Reading a nanobody interface with bmoB, substitution by substitution

A proline near the start of a target helix is the landmark of this site, with several binder side chains gathered around its ring. The target is the reductase subunit of glycine betaine monooxygenase (bmoB) from Chromohalobacter israelensis, and the binder is a 120-residue nanobody. All structures and binding effects here are computed rather than measured.

Target sequence: MTQNFFNPVTTQTWTNGRHNVRCVKVIQETWDVRTFCFMADQPVLFFFKPGQFVTLELEIDGEAVMRSYTISSSPSVPYSFSITVKRLPDGRVSNWLHENLQVGSELVVHGPVGDFNVIDYPADKVLMLSGGVGVTPLMSMTRWFFDTNANVDLQFVHSARTPRDIIFHRELEHIFSRIPDFRLHIVCERGDESGEPWAGFRGYLAQAMLELMVPDYLEREIFCCGPTPYMKAVKQVLKSNGFDMSHYHEESFGATPADVRADVEELAEQAEAEMEAVDTADMLQVEFSNSGKSIRIMPEETVHAAAAKLGLHIPKACGMGICGTCKVKKLAGEVTMEHNGGITEEDEADGYILSCCSTPKSHVAIEF

Starting nanobody: EVQLVESGGRLVRTGGSLRLSCAASGFTFDYYAMGWFRQAPGKEREVVADISSEGGYTWHADFVKGRFTISRDNAKNTVYLQMNSLKPEDTAVYYCAREDTEYFGEYDHWGQGTQVTVSS

In silico complex, binder last:
Amino acid sequence: MTQNFFNPVTTQTWTNGRHNVRCVKVIQETWDVRTFCFMADQPVLFFFKPGQFVTLELEIDGEAVMRSYTISSSPSVPYSFSITVKRLPDGRVSNWLHENLQVGSELVVHGPVGDFNVIDYPADKVLMLSGGVGVTPLMSMTRWFFDTNANVDLQFVHSARTPRDIIFHRELEHIFSRIPDFRLHIVCERGDESGEPWAGFRGYLAQAMLELMVPDYLEREIFCCGPTPYMKAVKQVLKSNGFDMSHYHEESFGATPADVRADVEELAEQAEAEMEAVDTADMLQVEFSNSGKSIRIMPEETVHAAAAKLGLHIPKACGMGICGTCKVKKLAGEVTMEHNGGITEEDEADGYILSCCSTPKSHVAIEF
Amino acid sequence: EVQLVESGGRLVRTGGSLRLSCAASGFTFDYYAMGWFRQAPGKEREVVADISSEGGYTWHADFVKGRFTISRDNAKNTVYLQMNSLKPEDTAVYYCAREDTEYFGEYDHWGQGTQVTVSS
């Protein structure tokens, strides 16, 4: 009779690896797009970086098939996770999922993984550019920003073939109507084929249209996902206008039957890395948010040494906590700091530490 | 069953022009982005140009930019490559391919190819 509850004190977060999950909800998003929601049989918190993906381990007609799908749900609601699948007329996996995956269905997924995410690339001003089903990782990011009351200026430009093909249309309109610093722009290539006119932007995303929609686009951190010609066109506009491409992030998936062997090898490497991460459980993570780099170090190692191992150059003069040259801002976590007067109480109250004499007591995040 | 059939490849003089066609059948053509690729003897296959499902987004490799133009006619289920100012370096087998719109960046079906030879 014992009911499994999510206990925030004891329920474990999933980690990159192999997971058995069960479909608990199926949502029809458009005429050809469905969202499948999954839970584990035992309580699990499905935290991940918004934009990451999972890989489904399927058996179709007696053959093993691996396919990657972005996690379209937000980690702010970690009790389940979702993928969103567009049915292709002759697609093997997408049709199989639409035909066979129902509430109660069990399957194996691998993950979460992926470098395309908003956590590793924090910014005050963000531009999201999506084409078609490429909206799915950006929807995860958008839901996360909305749910966490993120202090971000968000511009979202979505391109769809017709108004009927706008995935998450009603939810996007809702989210973007509620937050003053959020702006949504939708471009349809054609009007609605059912005869209703499209009153918004028509055609294809071009430089002139982007300048009208988001005049400060060159000042933003950009996340882009869509068909290859769409993403190449976006990059061409950005490069032609001198955009610093280190602030441009895109996602494409390369999963075909011919790539199954490569996917299996990658998953085996991920499983080995997971085992190695367990072996380093005594280590504490130091994250450098501005660079997007992180490293696990022993509790006896300094934050400055961690930065050096990553090739980051925090200034250091005395190394003894006297001069204050190695001062950095700690965004999260706790350290033990053994200083000799090189930092004021006001600086400590503002979240500063001396990296040369600070060692982690927990996972820490440093603004560097 | 998905079929992509290239045609129009032939021998042409340096500076000449040629139009390649790729007839598609067995799938909903206007749902898919398409690409042209080429492979010269002893070289790896390389992308020449690609085009979005409705034709509004096109991309051309730098080595053909200004000389080649990709286009498509969705009513005829055909993608084209207009090749102008041809050079001997353009000699290759040219392939038409369909992008898997479920998983961007992958091409899941290819034609048999058509030979283009540019003489000096």

Numbering is sequential along each chain, with no antibody scheme, and residues belong to the binder unless marked as the target's. The landmark is target P229, which meets A33 of CDR1 and D50, S52 and Y57 of CDR2. CDR3 reaches from target L88 and R67 to target F253. Each variant is built on and compared with the working design, the best so far, which is initially the starting nanobody.

Bearing S53H+T101S, the binder is predicted to bind with unchanged strength. In CDR2, S53 has no stable partner, whereas histidine reaches target R161. In CDR3, T101 grazes target L88 and V133, and serine settles against that leucine. However, F104 loses contact with target G134, so gains and losses may cancel. Neither substitution is kept.

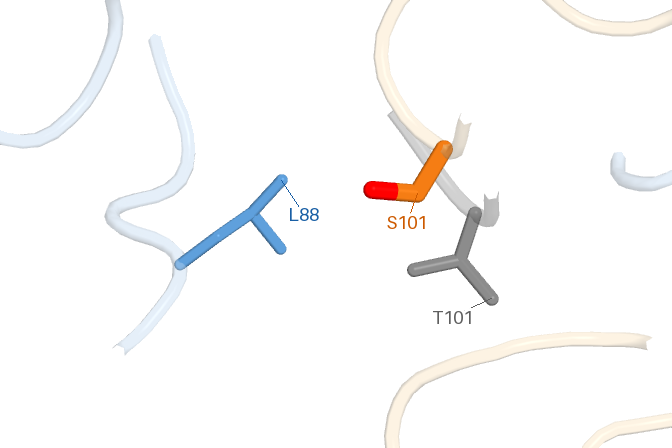
T101S beside target L88, with the old side chain in gray, the new one in orange and the target's residues in blue. These views use one predicted model apiece and draw its polar contacts as dashes; a bond that most other predictions lack is treated as absent in the text.

With T101S alone, computed binding comes out about equal to the working design. Serine keeps the hydroxyl, drops a methyl group and only brushes target L88 and P89, suggesting that the methyl contributes little. The starting nanobody stays.

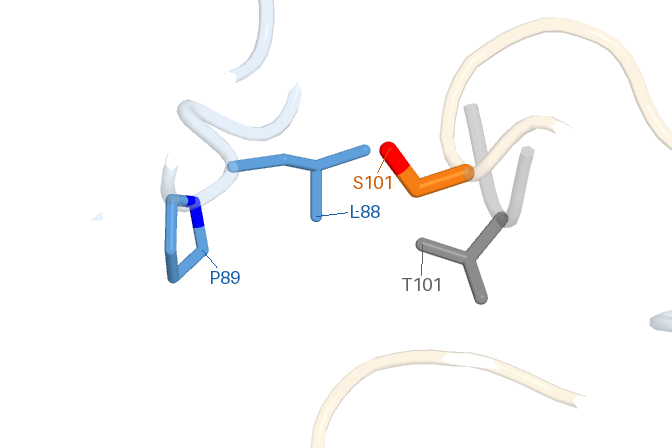
T101S with target L88 and P89.

The predicted affinity of Y31E+R98K, set against the working design, comes out even. Glutamate in CDR1 preserves the tyrosine's contact with target P89 and adds a salt bridge to target R161. In CDR3, the shorter lysine loses the arginine's bridge to target D90. The pose shifts, apparently trading one charge pair for another, and the variant is set aside.

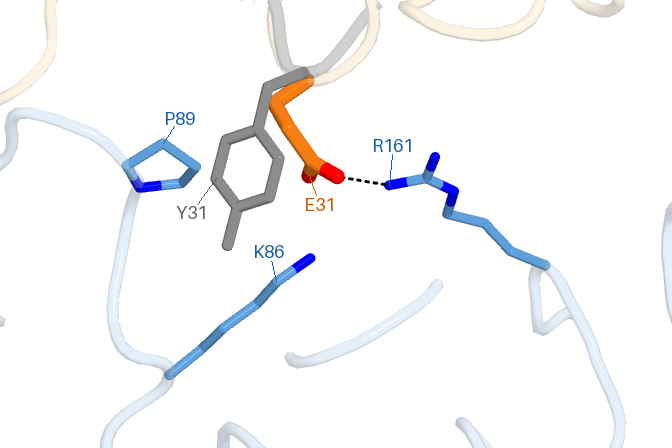
Y31E near target K86, P89 and R161, with the old binder laid onto the new pose.

As a result of A33S+S53W+Y103H, modelled affinity increases slightly. Serine at 33 rests on target P229 as alanine does, while adding a hydroxyl. Tryptophan gives the idle position 53 a broad ring that lies against target R161 and P227. In CDR3, histidine retains the tyrosine's contacts with target R67 and F253 but loses target S68. This comparison cannot apportion the credit, and all three substitutions enter the working design.

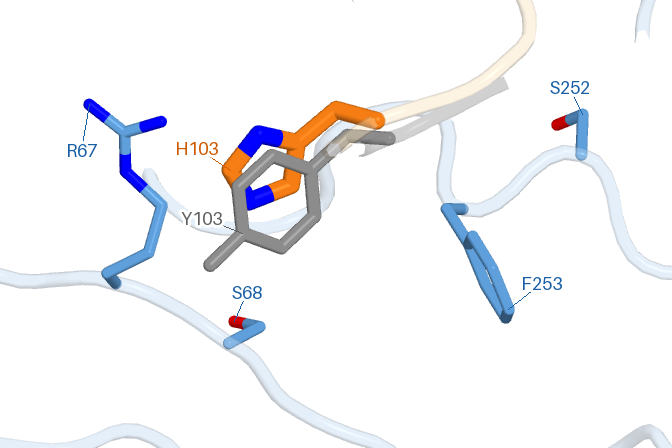
Y103H among target R67, S68, S252 and F253, with the old binder laid onto the new pose.

Following Y32N+W59Y+F104N, predicted binding is unaltered. Position 32 in CDR1 is marginal before and after, and tyrosine at 59 in CDR2 covers target K232 as tryptophan does. Asparagine at 104 gives up the phenyl ring's contacts with target V133 and P227, but hydrogen-bonds to the backbone of target G226. That bond and a shifted pose may offset the lost nonpolar surface. Nothing is carried forward.

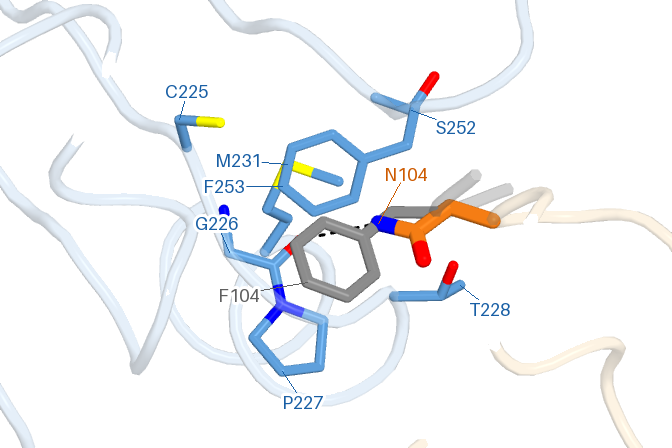
F104N with target G226, P227, S252 and F253.

Bearing D50L+F104L, the binder is predicted to bind less strongly. Leucine at 50 still touches target P229 and K232, but cannot form the aspartate's salt bridge to that lysine. Leucine at 104 keeps target P227 and F253 while losing target V133, G226 and S252. Since the previous variant tolerates losing the phenyl ring, the missing bridge is a plausible cause, although leucine also lacks asparagine's side-chain hydrogen bond. Both substitutions are discarded.

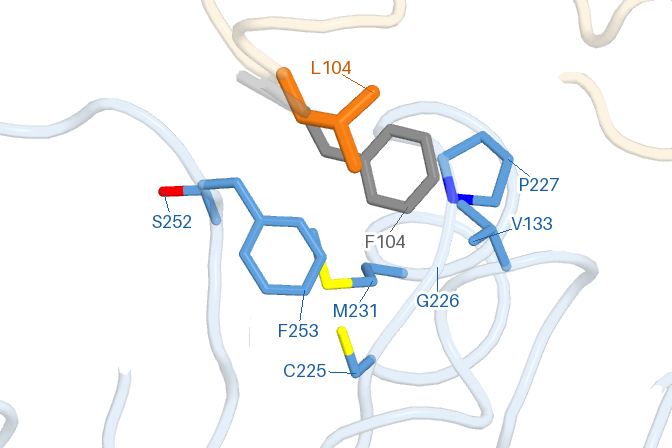
F104L with target V133, G226, P227 and F253.

With W53H+T101S+H103Y, computed binding comes out stronger than for the working design. Histidine at 53 stays against target R161 and exchanges the contact with target P227 for a hydrogen bond to target E189. Position 101 remains on target L88. The restored Y103 adds packing and a hydrogen bond to the backbone at target S68, and R98 regains its bridge to target D90.

The working design is now the starting nanobody with A33S+S53H+T101S. Only A33S separates it from the first variant, which merely matches the start. This points to a benefit from S33 in this background, though its unchanged contact with target P229 does not explain why.

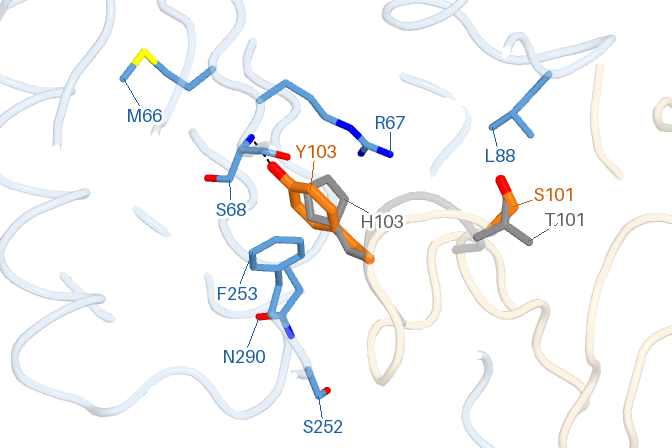
H103Y and T101S with target R67, S68, L88 and F253.

The modelled affinity of Y103A+H109R comes out level with the working design. Alanine loses the tyrosine's hold on target S68 and only skims target R67 and F253, while position 109 in CDR3 has no lasting contact in either form. The pose shifts and new hydrogen bonds appear, including some from T28 to target D90, which may compensate for the missing ring. The variant is not adopted.

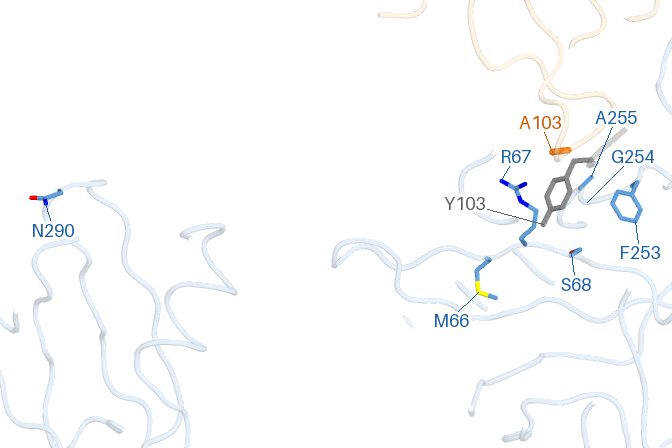
Y103A with target R67, S68, F253, G254 and A255.

As a result of H53R+W59Y, predicted affinity probably decreases. Arginine turns the histidine's hydrogen bond with target E189 into a salt bridge, but brings positive charge close to target K86 and R161. Neighboring E54 also loses its bridge to target R161. Position 59 keeps its contact with target K232, so repulsion at 53 is the likelier explanation, though it is not isolated. The working design stands.

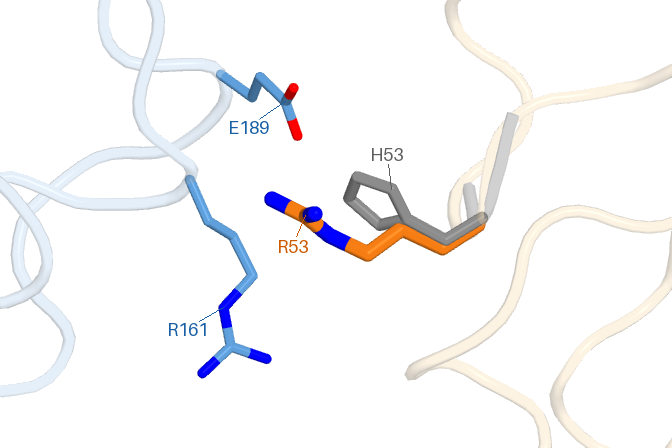
H53R with target R161 and E189.

Following H53S+D100P, modelled binding is enhanced. Serine at 53 gives up the histidine's contacts with target R161 and E189. In CDR3, proline replaces the aspartate's salt bridge to target R67 with nonpolar contact on target L88. Proline restricts the backbone and might steady the loop, but the contacts, mostly losses, do not explain the gain. Both substitutions are kept, making the working design A33S+D100P+T101S.

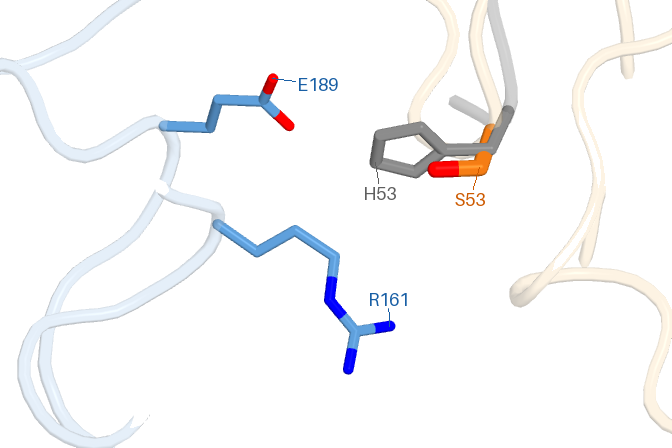
H53S with target R161 and E189.

Bearing I51L+Y103L, the binder is expected to bind less strongly. Position 51 in CDR2 only grazes target P229 with either side chain. Leucine at 103 keeps target R67 but loses target F253, and S52 slips off target P229. Because the variant with alanine at 103 holds even, losing the ring is an incomplete explanation, and altered branching at 51 may also disturb CDR2. The pair is dropped.

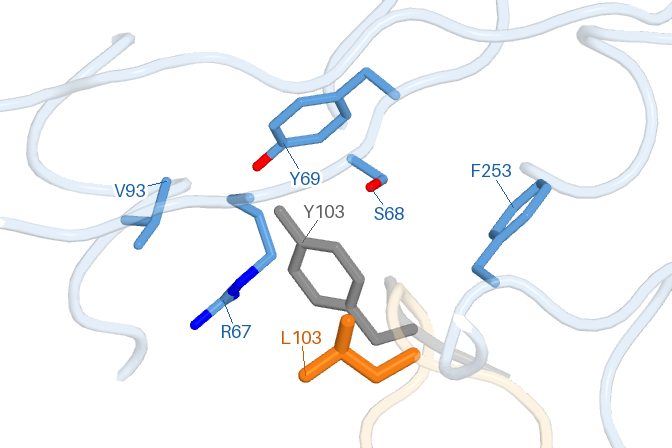
Y103L with target R67, S68, Y69 and F253.

With E54D+P100D, predicted binding comes out about the same as for the working design. E54 bridges target R161 and R190, whereas the shorter aspartate keeps only the latter and hydrogen-bonds to target Y204. Aspartate at 100 leaves target L88 and recovers the bridge to target R67. Proline therefore seems dispensable in this combination, but the working design is unchanged.

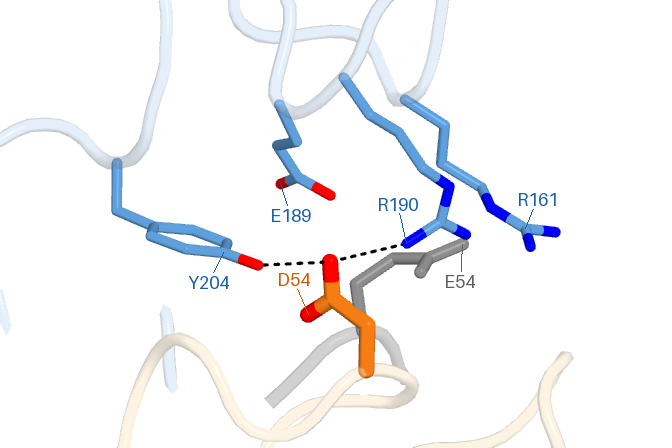
E54D with target R161, E189, R190 and Y204.

The computed affinity of the Y103H variant, set against the working design, comes out even. The smaller ring stays on target R67 and loses target F253, while framework residue E46 gains a salt bridge to target R261. This single substitution suggests that histidine can stand in for tyrosine without advantage, and Y103 stays.

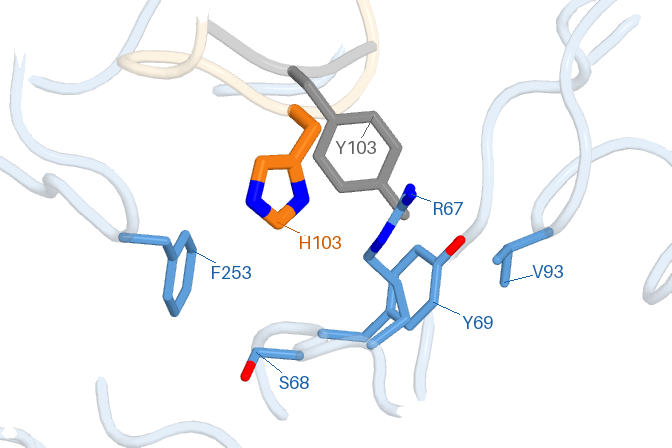
Y103H with target R67, S68, Y69 and F253.

As a result of S53W+P100D+Y103H, predicted affinity neither rises nor falls. Tryptophan reaches target R161, P227 and E189, where serine has no steady contact. Aspartate trades target L88 for a bridge to target R67, and histidine adds hydrogen bonds to target R67 and S68. F104 meanwhile loses packing against target G134 and F253, which may cancel these additions. The variant is not kept. It differs from the earlier working design A33S+S53W+Y103H only by T101S, so its tie with the present one cautions against treating stepwise gains as additive.

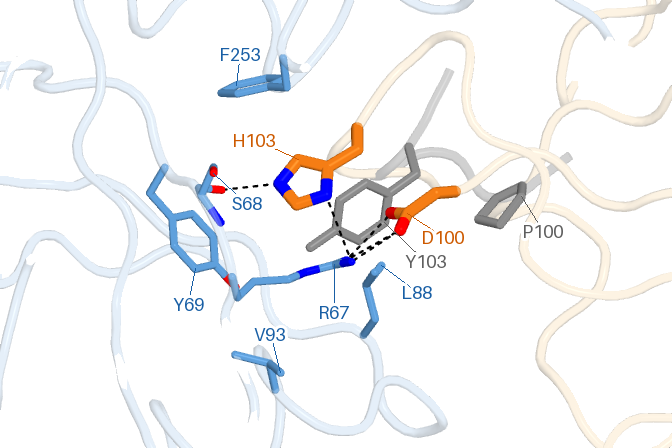
Y103H and P100D with target R67, S68, L88 and F253.

The best design overall is A33S+D100P+T101S, which is predicted to bind far better than the start and has a confidently modelled interface.

Final sequence: EVQLVESGGRLVRTGGSLRLSCAASGFTFDYYSMGWFRQAPGKEREVVADISSEGGYTWHADFVKGRFTISRDNAKNTVYLQMNSLKPEDTAVYYCAREPSEYFGEYDHWGQGTQVTVSS

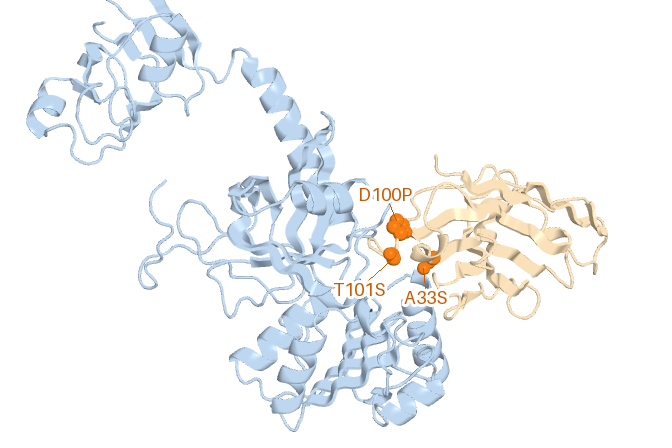
The whole final complex, with the target in pale blue, the binder in pale orange and the side chains of A33S, D100P and T101S as orange spheres.

The predictions favor a binder that surrounds target P229 with small residues at 33 and 52 and an aromatic Y57, with serine preferred over alanine at 33. Charged side chains complement the nearby surface: D50 pairs with target K232, an acid at 54 with target R190, and R98 with target D90. An aromatic residue at 59 covers target K232, and E99 hydrogen-bonds to target T228. S52, Y57 and E99 are never substituted, so their roles rest on the modelled contacts alone.

In CDR3, the favored design places proline at 100 against target L88, although aspartate serves in some combinations, and serine at 101 is neutral alone. Position 103 accepts tyrosine or histidine against target R67. F104 lies among target V133, P227 and F253 and pairs its backbone with the target's. The predictions argue against D50L+F104L and I51L+Y103L, and probably against arginine at 53 beside the target's positive charges, where a small serine with no steady contact is enough.